# Substitutions in a nanobody against a putative sporulation-like protein

The target is a putative sporulation-like protein from Clostridiaceae.

Target sequence, possibly a single domain: MIDMSFSLNDLKSMEVIDVSIGAKIGYISDYMIDTNTFRVLSIIVSYGKVSWFFKNNCLEIPWEKIMKIGLDVILVDGSNMDLLLE

Starting nanobody, with each chain numbered sequentially: EVQLVESGGGLVQPGRSLTLSCAASGFSSDYFLSGWYRQAPGKQRELVAAIYETTPYYADSVKGRFTISRDNAKNSIYLQMNSLRPEDTALYYCARVDFESRHSIQVWGQGTQVTVSS

A model of the two together, with the target as the first chain:
């Protein structure tokens, strides 16, 4: 694919895969944006545990940890990520 | 019905090379992430190298020494391991995540032992 661009909402439909463990970790639920530069600082990924609505089961992944945005998947390097992952 | 079979492990002296192979069968898609993960005794499983389409990703500890490659005609991936060190000793697993709509499927092989010792 050439000239790939996606809306932020379109990215939320893509599976987030952590390459460091070879596993799906969830979908984007939110973004952190720098309001001075209008750049995306990080993506917020919700993992699909049974109790997720009444527990903060989110991982903030800095934008620079995204290795590739493909057609319908997002590959991230989770090797130094928060302990909220299983 | 889906299966990953590793081969090529063995005992080698430090500084030598090995090539690991992982043959896939039963998969219906060419859209996947696949790679090699290793686990030494008493340690957690860690990434060695992965490949998505033609783009490889490497753990820092193996960059410049190991090369991952993919041969779609043979439904296989390979890991060329050069300049092997005793700390590379581990059980090496092939893993694959197929991207099918919204239901990714993760599969692991049984592993092949690599032992590097003098």
């Amino acid at each position: 694919m050439i000239d790939m661009s996606f809306s932020l909402n379109d990215l939320k439909s893509m599976e987030v895969i952590d390459v460091s463990i070879g596993a799906k970790i969830g979908y984007i639920s939110d973004y952190m944006i720098d309001t001075n530069t209008f750049r995306v600082l990080s993506i917020i990924v919700s993992y699909g545990k049974v109790s997720w609505f009444f527990k903060n089961n989110c991982l903030e992944i800095p934008w620079e940890k995204i290795m590739k945005i493909g057609l319908d998947v997002i590959l991230v390097d989770g090797s130094n990520m928060d302990l909220l992952l299983e | 019905e889906v299966q990953l079979v590793e081969s090529g492990g063995g005992l080698v002296q430090p500084g030598r090379s090995l090539t690991l192979s992982c043959a896939a069968s039963g998969f219906s898609s060419d859209y996947f992430l696949s790679g090699w993960y290793r686990q030494a005794p008493g340690k957690q499983r860690e990434l060695v190298a992965a490949i998505y389409e033609t783009t490889p990703y490497y753990a820092d500890s193996v960059k410049g020494r190991f090369t991952i490659s993919r041969d779609n005609a043979k439904n296989s991936i390979y890991l060329q391991m050069n300049s092997l060190r005793p700390e590379d000793t581990a059980l090496y697993y092939c893993a694959r995540v197929d991207f099918e709509s919204r239901h990714s499927i993760q599969v692991w092989g049984q592993g092949t032992q690599v032992t590097v010792s003098s």

All structures and binding effects described here are computed, not measured.

## Trial 1: Y57->D and S101->P

Together, Y57->D and S101->P are predicted to be strongly deleterious. In the starting binder, Y57 in CDR2 rests against target M67 and L75, while S101 in CDR3 grazes target D72. The variant cannot be placed reliably. A charge beside hydrophobic residues could be responsible, as could a loop constrained by proline. The starting design remains the current lead.

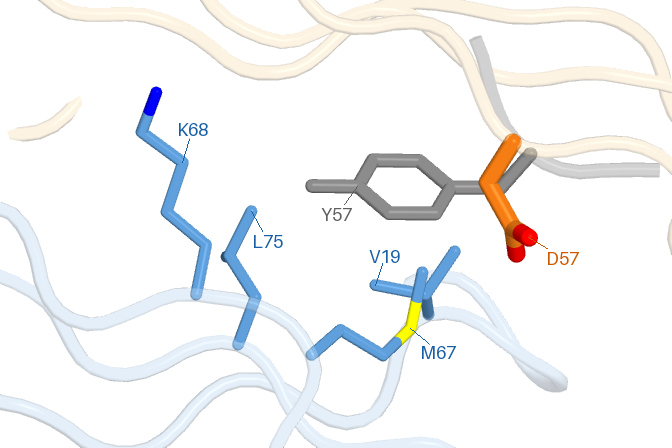
Y57->D is shown with target V19, M67, K68 and L75, with the old side chain gray, the new one orange and target residues blue. In every panel, a dashed line is a polar contact in that particular model; the text follows the consensus of the predictions, so the two can differ.

## Trial 2: H103->R, S104->K and Q106->I

The CDR3 variant with H103->R, S104->K and Q106->I ranks far lower. Originally, H103 brushes target E15, S104 hydrogen-bonds to it, and Q106 bonds to the backbone of target G22 while touching A23. No dependable complex emerges, so the cause is unclear, but positive charges near a target glutamate evidently do not guarantee a gain.

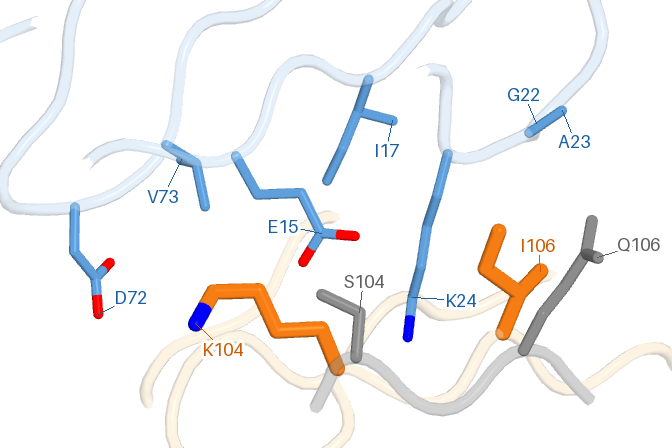
S104->K and Q106->I appear with target residues including E15, G22, A23 and K24.

## Trial 3: Y52->E, V97->Y and H103->R

Combining Y52->E, V97->Y and H103->R is predicted to be neutral. In CDR2, Y52 lies against target K68, V73 and L75; glutamate gives up V73 but forms a salt bridge with K68. In CDR3, V97 touches target G22, whereas the larger tyrosine reaches I17, A23 and K24 and hydrogen-bonds to E15. R103 makes no lasting contact, and binder S104 loses a hydrogen bond to target E15. Gains and losses may cancel, and nothing is carried forward.

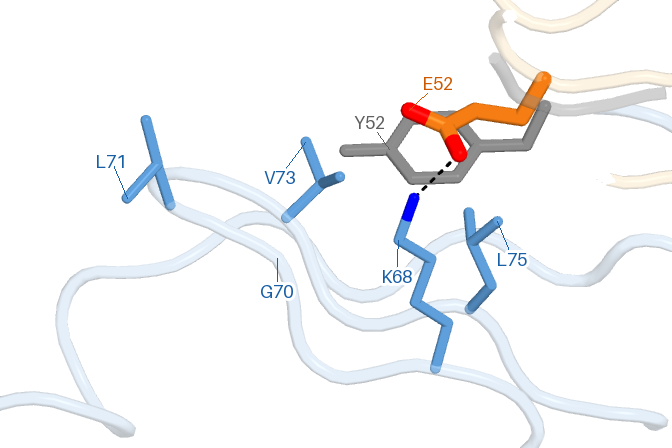
Y52->E is shown among target K68, G70, L71, V73 and L75.

## Trial 4: S104->R

On its own, S104->R ranks about level with the current lead and is not kept. Serine's hydrogen bonds to target E15 disappear, arginine finds no stable partner, and binder V97 gains contact with target K24. This suggests that the bonds to E15 are dispensable.

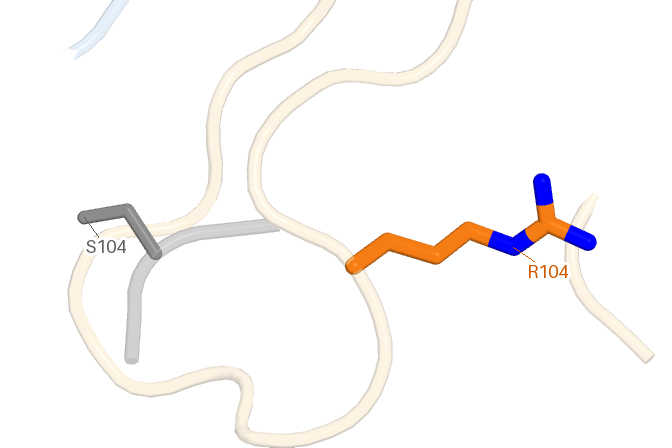
S104->R is shown with the old binder superimposed on the new pose and no target residue near enough to draw.

## Trial 5: Y31->L and Y57->R

The pair Y31->L and Y57->R is predicted to be highly deleterious. Y31 in CDR1 touches and hydrogen-bonds to target D72, and leucine's side chain cannot form such bonds. Arginine would bring a charge to where Y57 meets target M67 and L75. Either could matter, but the variant has no trustworthy pose to inspect.

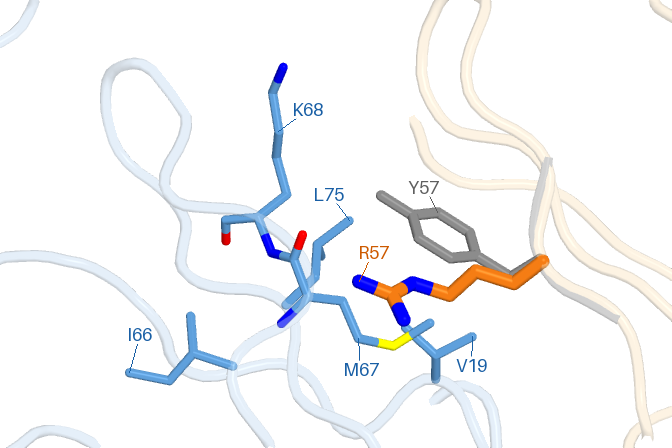
Y57->R is overlaid on the earlier design's pose beside target V19, I66, M67, K68 and L75.

## Trial 6: Y57->F and H103->D

With Y57->F and H103->D, the design ranks higher. F57 keeps target M67 and L75 and adds V19 and K68, while D103 has no persistent contact. Elsewhere, binder Y52 reaches target G70, and binder V97 and D98 engage target K24, the latter through its backbone. Binder S104 loses a bond to target E15.

Removing the hydroxyl may let the ring settle into a largely hydrophobic patch, although neither substitution is tested alone. Both enter the current lead.

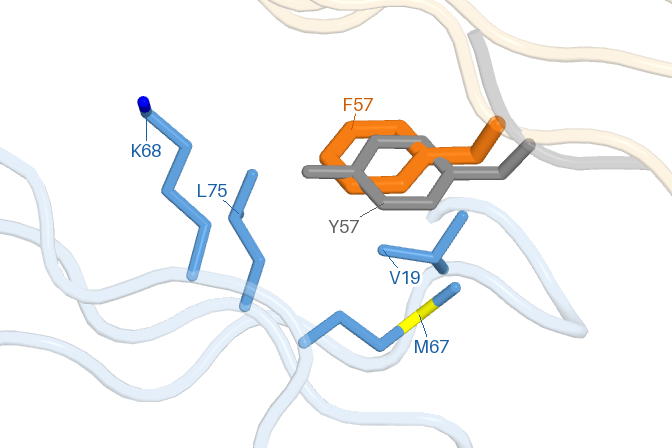
Y57->F appears beside target V19, M67, K68 and L75.

## Trial 7: Y52->W

Y52->W is predicted to be deleterious. Tryptophan retains tyrosine's contacts with target V73 and L75 but loses K68 and G70, and binder F57 also parts from K68. The larger ring thus touches less of the target, suggesting a poorer fit.

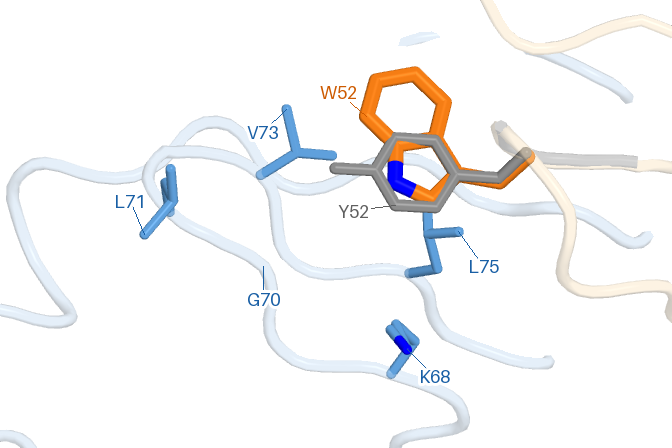
Y52->W is shown with target K68, G70, L71, V73 and L75.

## Trial 8: Y31->N, Y52->W and F99->L

A variant carrying Y31->N, Y52->W and F99->L ranks lower. N31 loses tyrosine's hold on target D72. W52 keeps the same neighbours as Y52 here, and L99 in CDR3 still meets target I17 and V73. Since Y52->W alone already lowers the rank, the other substitutions need not be at fault.

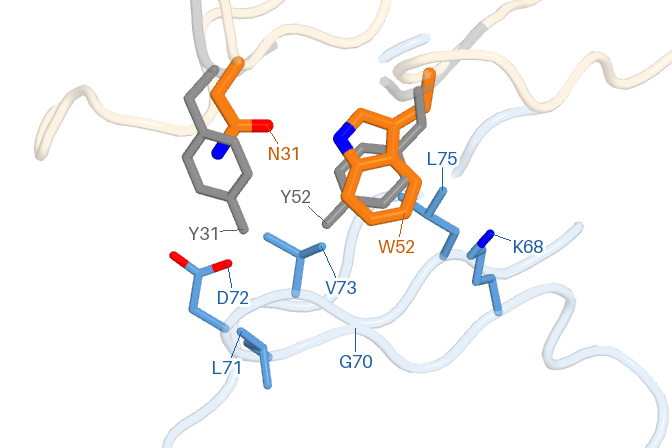
Y52->W and Y31->N appear along target K68, G70, L71, D72, V73 and L75.

## Trial 9: Y31->M and Y52->K

Introducing Y31->M and Y52->K is predicted to be severely deleterious, and no reliable complex results. Methionine lacks the hydroxyl that Y31 offers target D72. Lysine would replace a ring lying against target K68, V73 and L75 with a charge that K68 may repel.

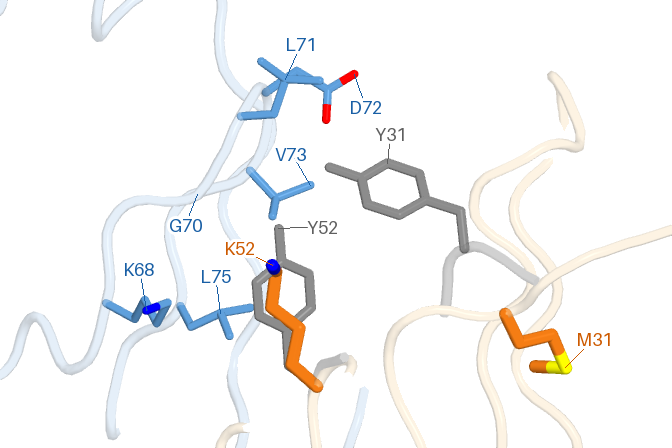
Y52->K and Y31->M are overlaid on the earlier design's pose near target residues including K68, D72 and V73.

## Trial 10: V97->L, S104->D and I105->F

The combination of V97->L, S104->D and I105->F is predicted to be beneficial. V97 touches only target K24, whereas leucine also reaches I17 and A23. F105 meets target A23, where isoleucine had no regular partner. D104 pairs backbone to backbone with target K24, although its charge sits near the similarly negative target E15.

Binder F99 and Q106 also gain hydrogen bonds from their backbones to target K24 and G22, respectively, while binder Y37 loses its bond to G22. Fuller hydrophobic packing may help CDR3 align with this target strand. All three substitutions join the current lead.

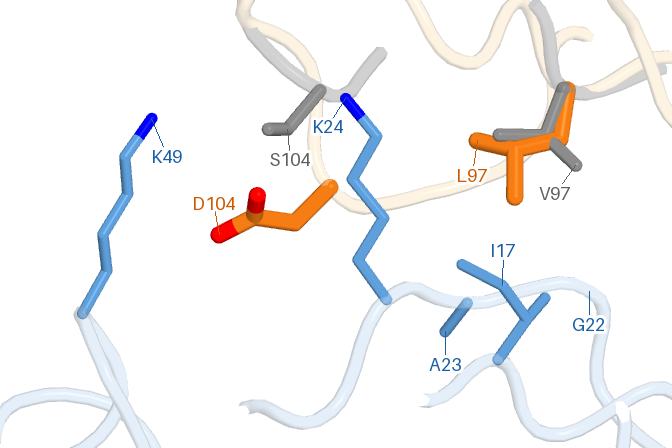
V97->L and S104->D are shown with target I17, G22, A23, K24 and K49.

## Trial 11: A50->Y, F99->E and F105->W

With A50->Y, F99->E and F105->W, the binder ranks much lower, and its placement is uncertain. Glutamate would put a charge where F99 covers hydrophobic target I17 and V73. The other substitutions add bulk near target V19 and A23, so crowding is also possible.

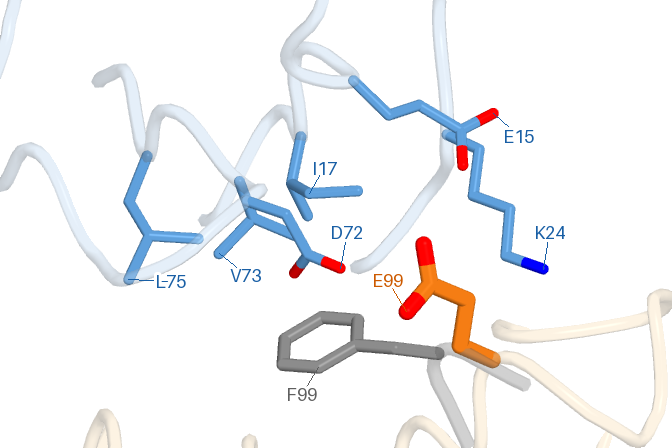
F99->E is overlaid on the earlier design's pose among target residues including I17, K24, D72 and V73.

## Trial 12: Y52->W

Made in the updated lead, Y52->W ranks lower again. Packing against target K68, G70, V73 and L75 survives, but tyrosine's hydrogen bond to the backbone of target L71 is lost. New contacts from binder T55 to target K68 and binder D104 to target K24 apparently do not compensate. Tyrosine's shape and hydroxyl may both matter.

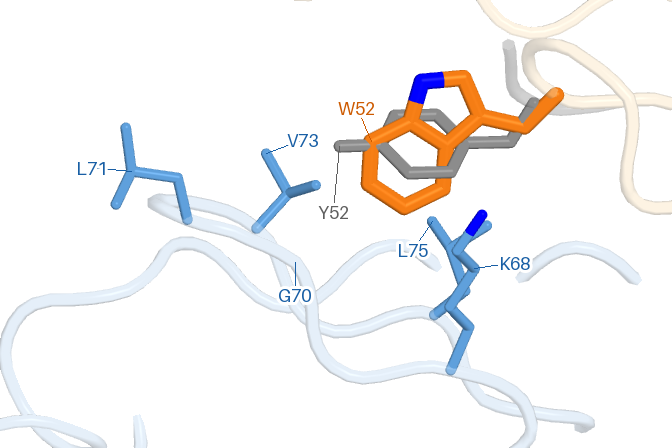
Y52->W appears amid target K68, G70, L71, V73 and L75.

## Trial 13: Q106->A

The single substitution Q106->A is predicted to be beneficial and becomes part of the current lead. Both residues touch target G22 and share a backbone hydrogen bond with it, so the long side chain seems unnecessary. Binder D104 gains packing against target K24, but the contacts otherwise do little to explain the improvement.

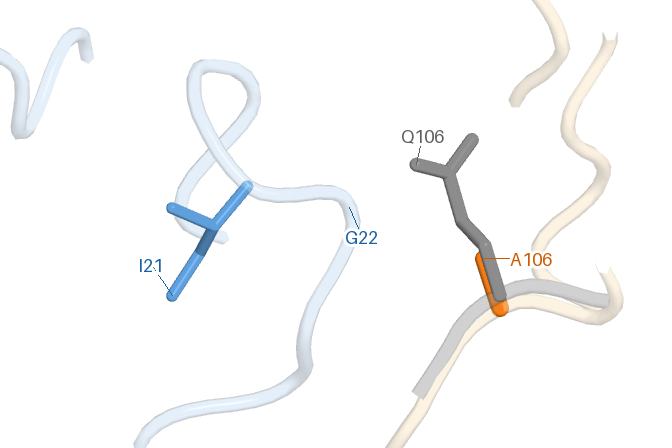
Q106->A is shown next to target I21 and G22.

## Trial 14: L33->G, L97->N and S101->Y

Applied together, L33->G, L97->N and S101->Y rank far lower and yield no credible pose. Glycine removes the CDR1 side chain covering target V19, and asparagine puts a polar group where L97 meets target I17, A23 and K24. Lost hydrophobic packing is a plausible cause, though tyrosine could also disturb the bond from S101's backbone to target K24.

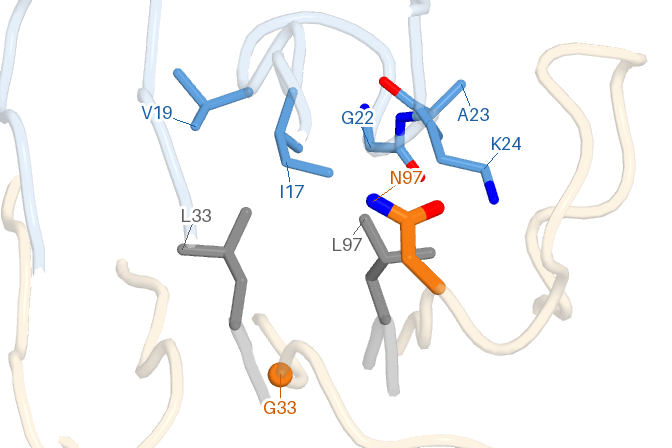
L97->N and L33->G appear with target I17, V19, G22, A23 and K24.

## Trial 15: Y31->N

Taken alone, Y31->N is predicted to be neutral. Asparagine still hydrogen-bonds to target D72 but loses the ring's packing and the bond to that residue's backbone. Binder T55 gains a hydrogen bond and packing with target K68, while binder Y52 leaves target G70. A smaller polar residue seems adequate in this setting, but the current lead keeps Y31.

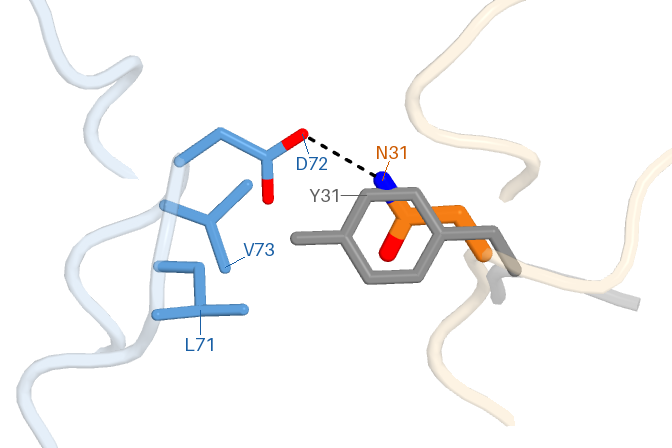
Y31->N is shown beside target L71, D72 and V73.

## Trial 16: Y52->A

The Y52->A variant ranks lower. Alanine only skims target K68 and L75, giving up G70, V73 and the bond to L71. Binder E53 gains a salt bridge and T55 a hydrogen bond with target K68, and binder F99 reaches target L75, while binder D104 loses packing on target K24. The new contacts appear unable to replace the tyrosine.

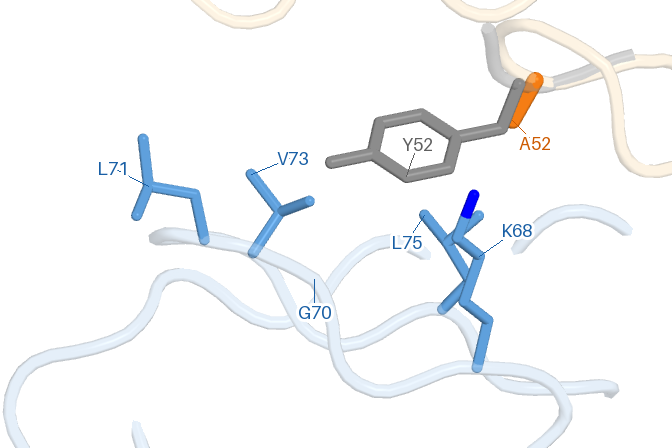
Y52->A appears with target K68, G70, L71, V73 and L75.

## Trial 17: D104->Y

D104->Y is predicted to be neutral and is not adopted. Tyrosine preserves the packing and backbone pairing with target K24 and removes the negative charge near target E15. That repulsion therefore seems minor, and the backbone may matter more here than the side chain.

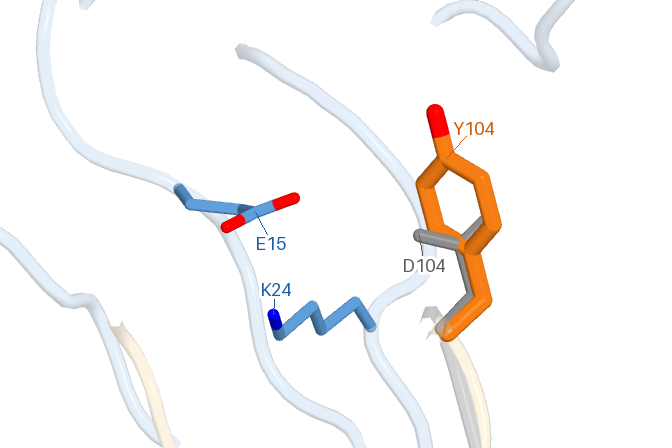
D104->Y is shown with target E15 and K24.

## Trial 18: L97->F and F105->I

Pairing L97->F with F105->I is predicted to be strongly deleterious. F97 touches target G22 in place of I17, A23 and K24, and I105 leaves target A23 for a glancing contact with K24. Framework residues Y37 and L47 gain contacts with target G22 and S20, but binder Y31 loses packing and a bond to target D72, and binder Y52 loses target G70. Such scattered changes suggest that the binder shifts, even though both substitutions preserve hydrophobicity.

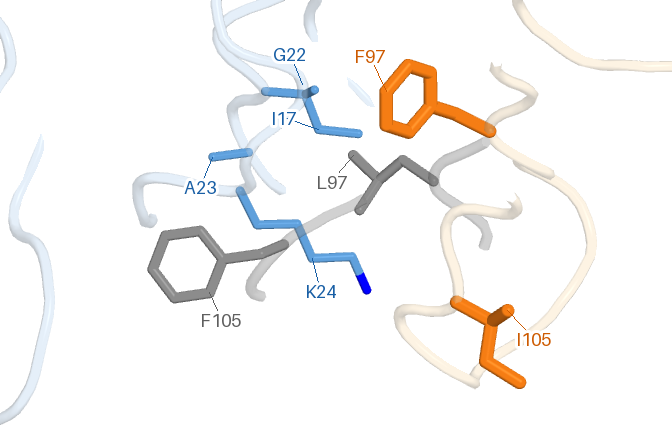
L97->F and F105->I appear beside target I17, G22, A23 and K24.

## Trial 19: L33->F, F99->E and D103->R

The design with L33->F, F99->E and D103->R ranks much lower. F33 still covers target V19. E99 keeps its backbone bond to target K24 and contact with V73, but loses I17 and lies near the negative D72. R103 loses the bond that D103's backbone made to target K24. Binder Y31 also gives up packing and a bond to target D72, while binder D104 is no longer close to target E15. A charge at position 99 is a plausible cause, though it is never tested alone.

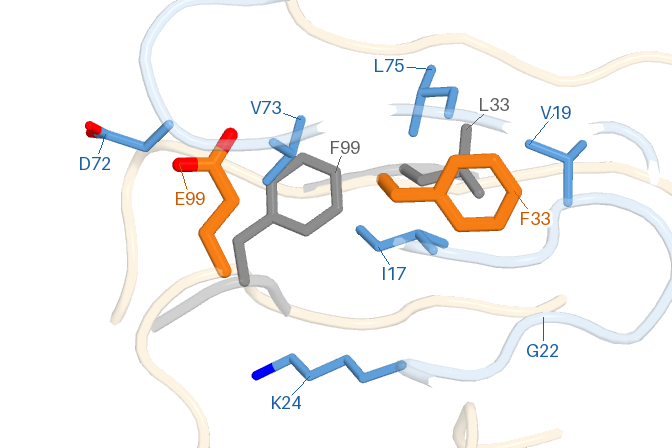
F99->E and L33->F are shown with target residues including I17, V19, D72 and V73.

## The final design

The best design comes from trial 13 and carries Y57->F, V97->L, H103->D, S104->D, I105->F and Q106->A. It ranks far higher than the start, and its interface is predicted with moderate confidence.

Final sequence: EVQLVESGGGLVQPGRSLTLSCAASGFSSDYFLSGWYRQAPGKQRELVAAIYETTPFYADSVKGRFTISRDNAKNSIYLQMNSLRPEDTALYYCARLDFESRDDFAVWGQGTQVTVSS

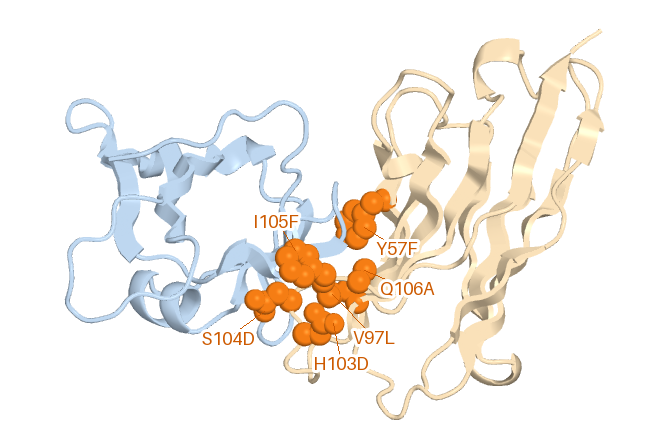
The final complex is shown with the target pale blue, the binder pale orange and side chains that differ from the start as orange spheres.

## What this target wants from a binder

In CDR2, the predictions favor tyrosine at 52, over tryptophan or alanine, to span target K68, G70, V73 and L75 and bond to the L71 backbone. The favored designs place phenylalanine at 57 against target M67 and L75. Binder position 31 accepts tyrosine or asparagine as a partner for target D72, while binder L33, Y37 and L47 cover the target loop from V19 to I21.

In CDR3, the predictions favor L97, F99 and F105 as a hydrophobic set over target I17, A23 and V73, together with backbone hydrogen bonds to target G22 and K24. Alanine is preferred to glutamine at binder position 106, and 104 tolerates quite different side chains.

The predictions argue against a charge at binder position 57 or 99, lysine at 52, stripping the leucines at 33 and 97, and pairing F97 with I105. These warnings come from combined substitutions, so they are less certain for any one residue than the preferences for Y52 and A106.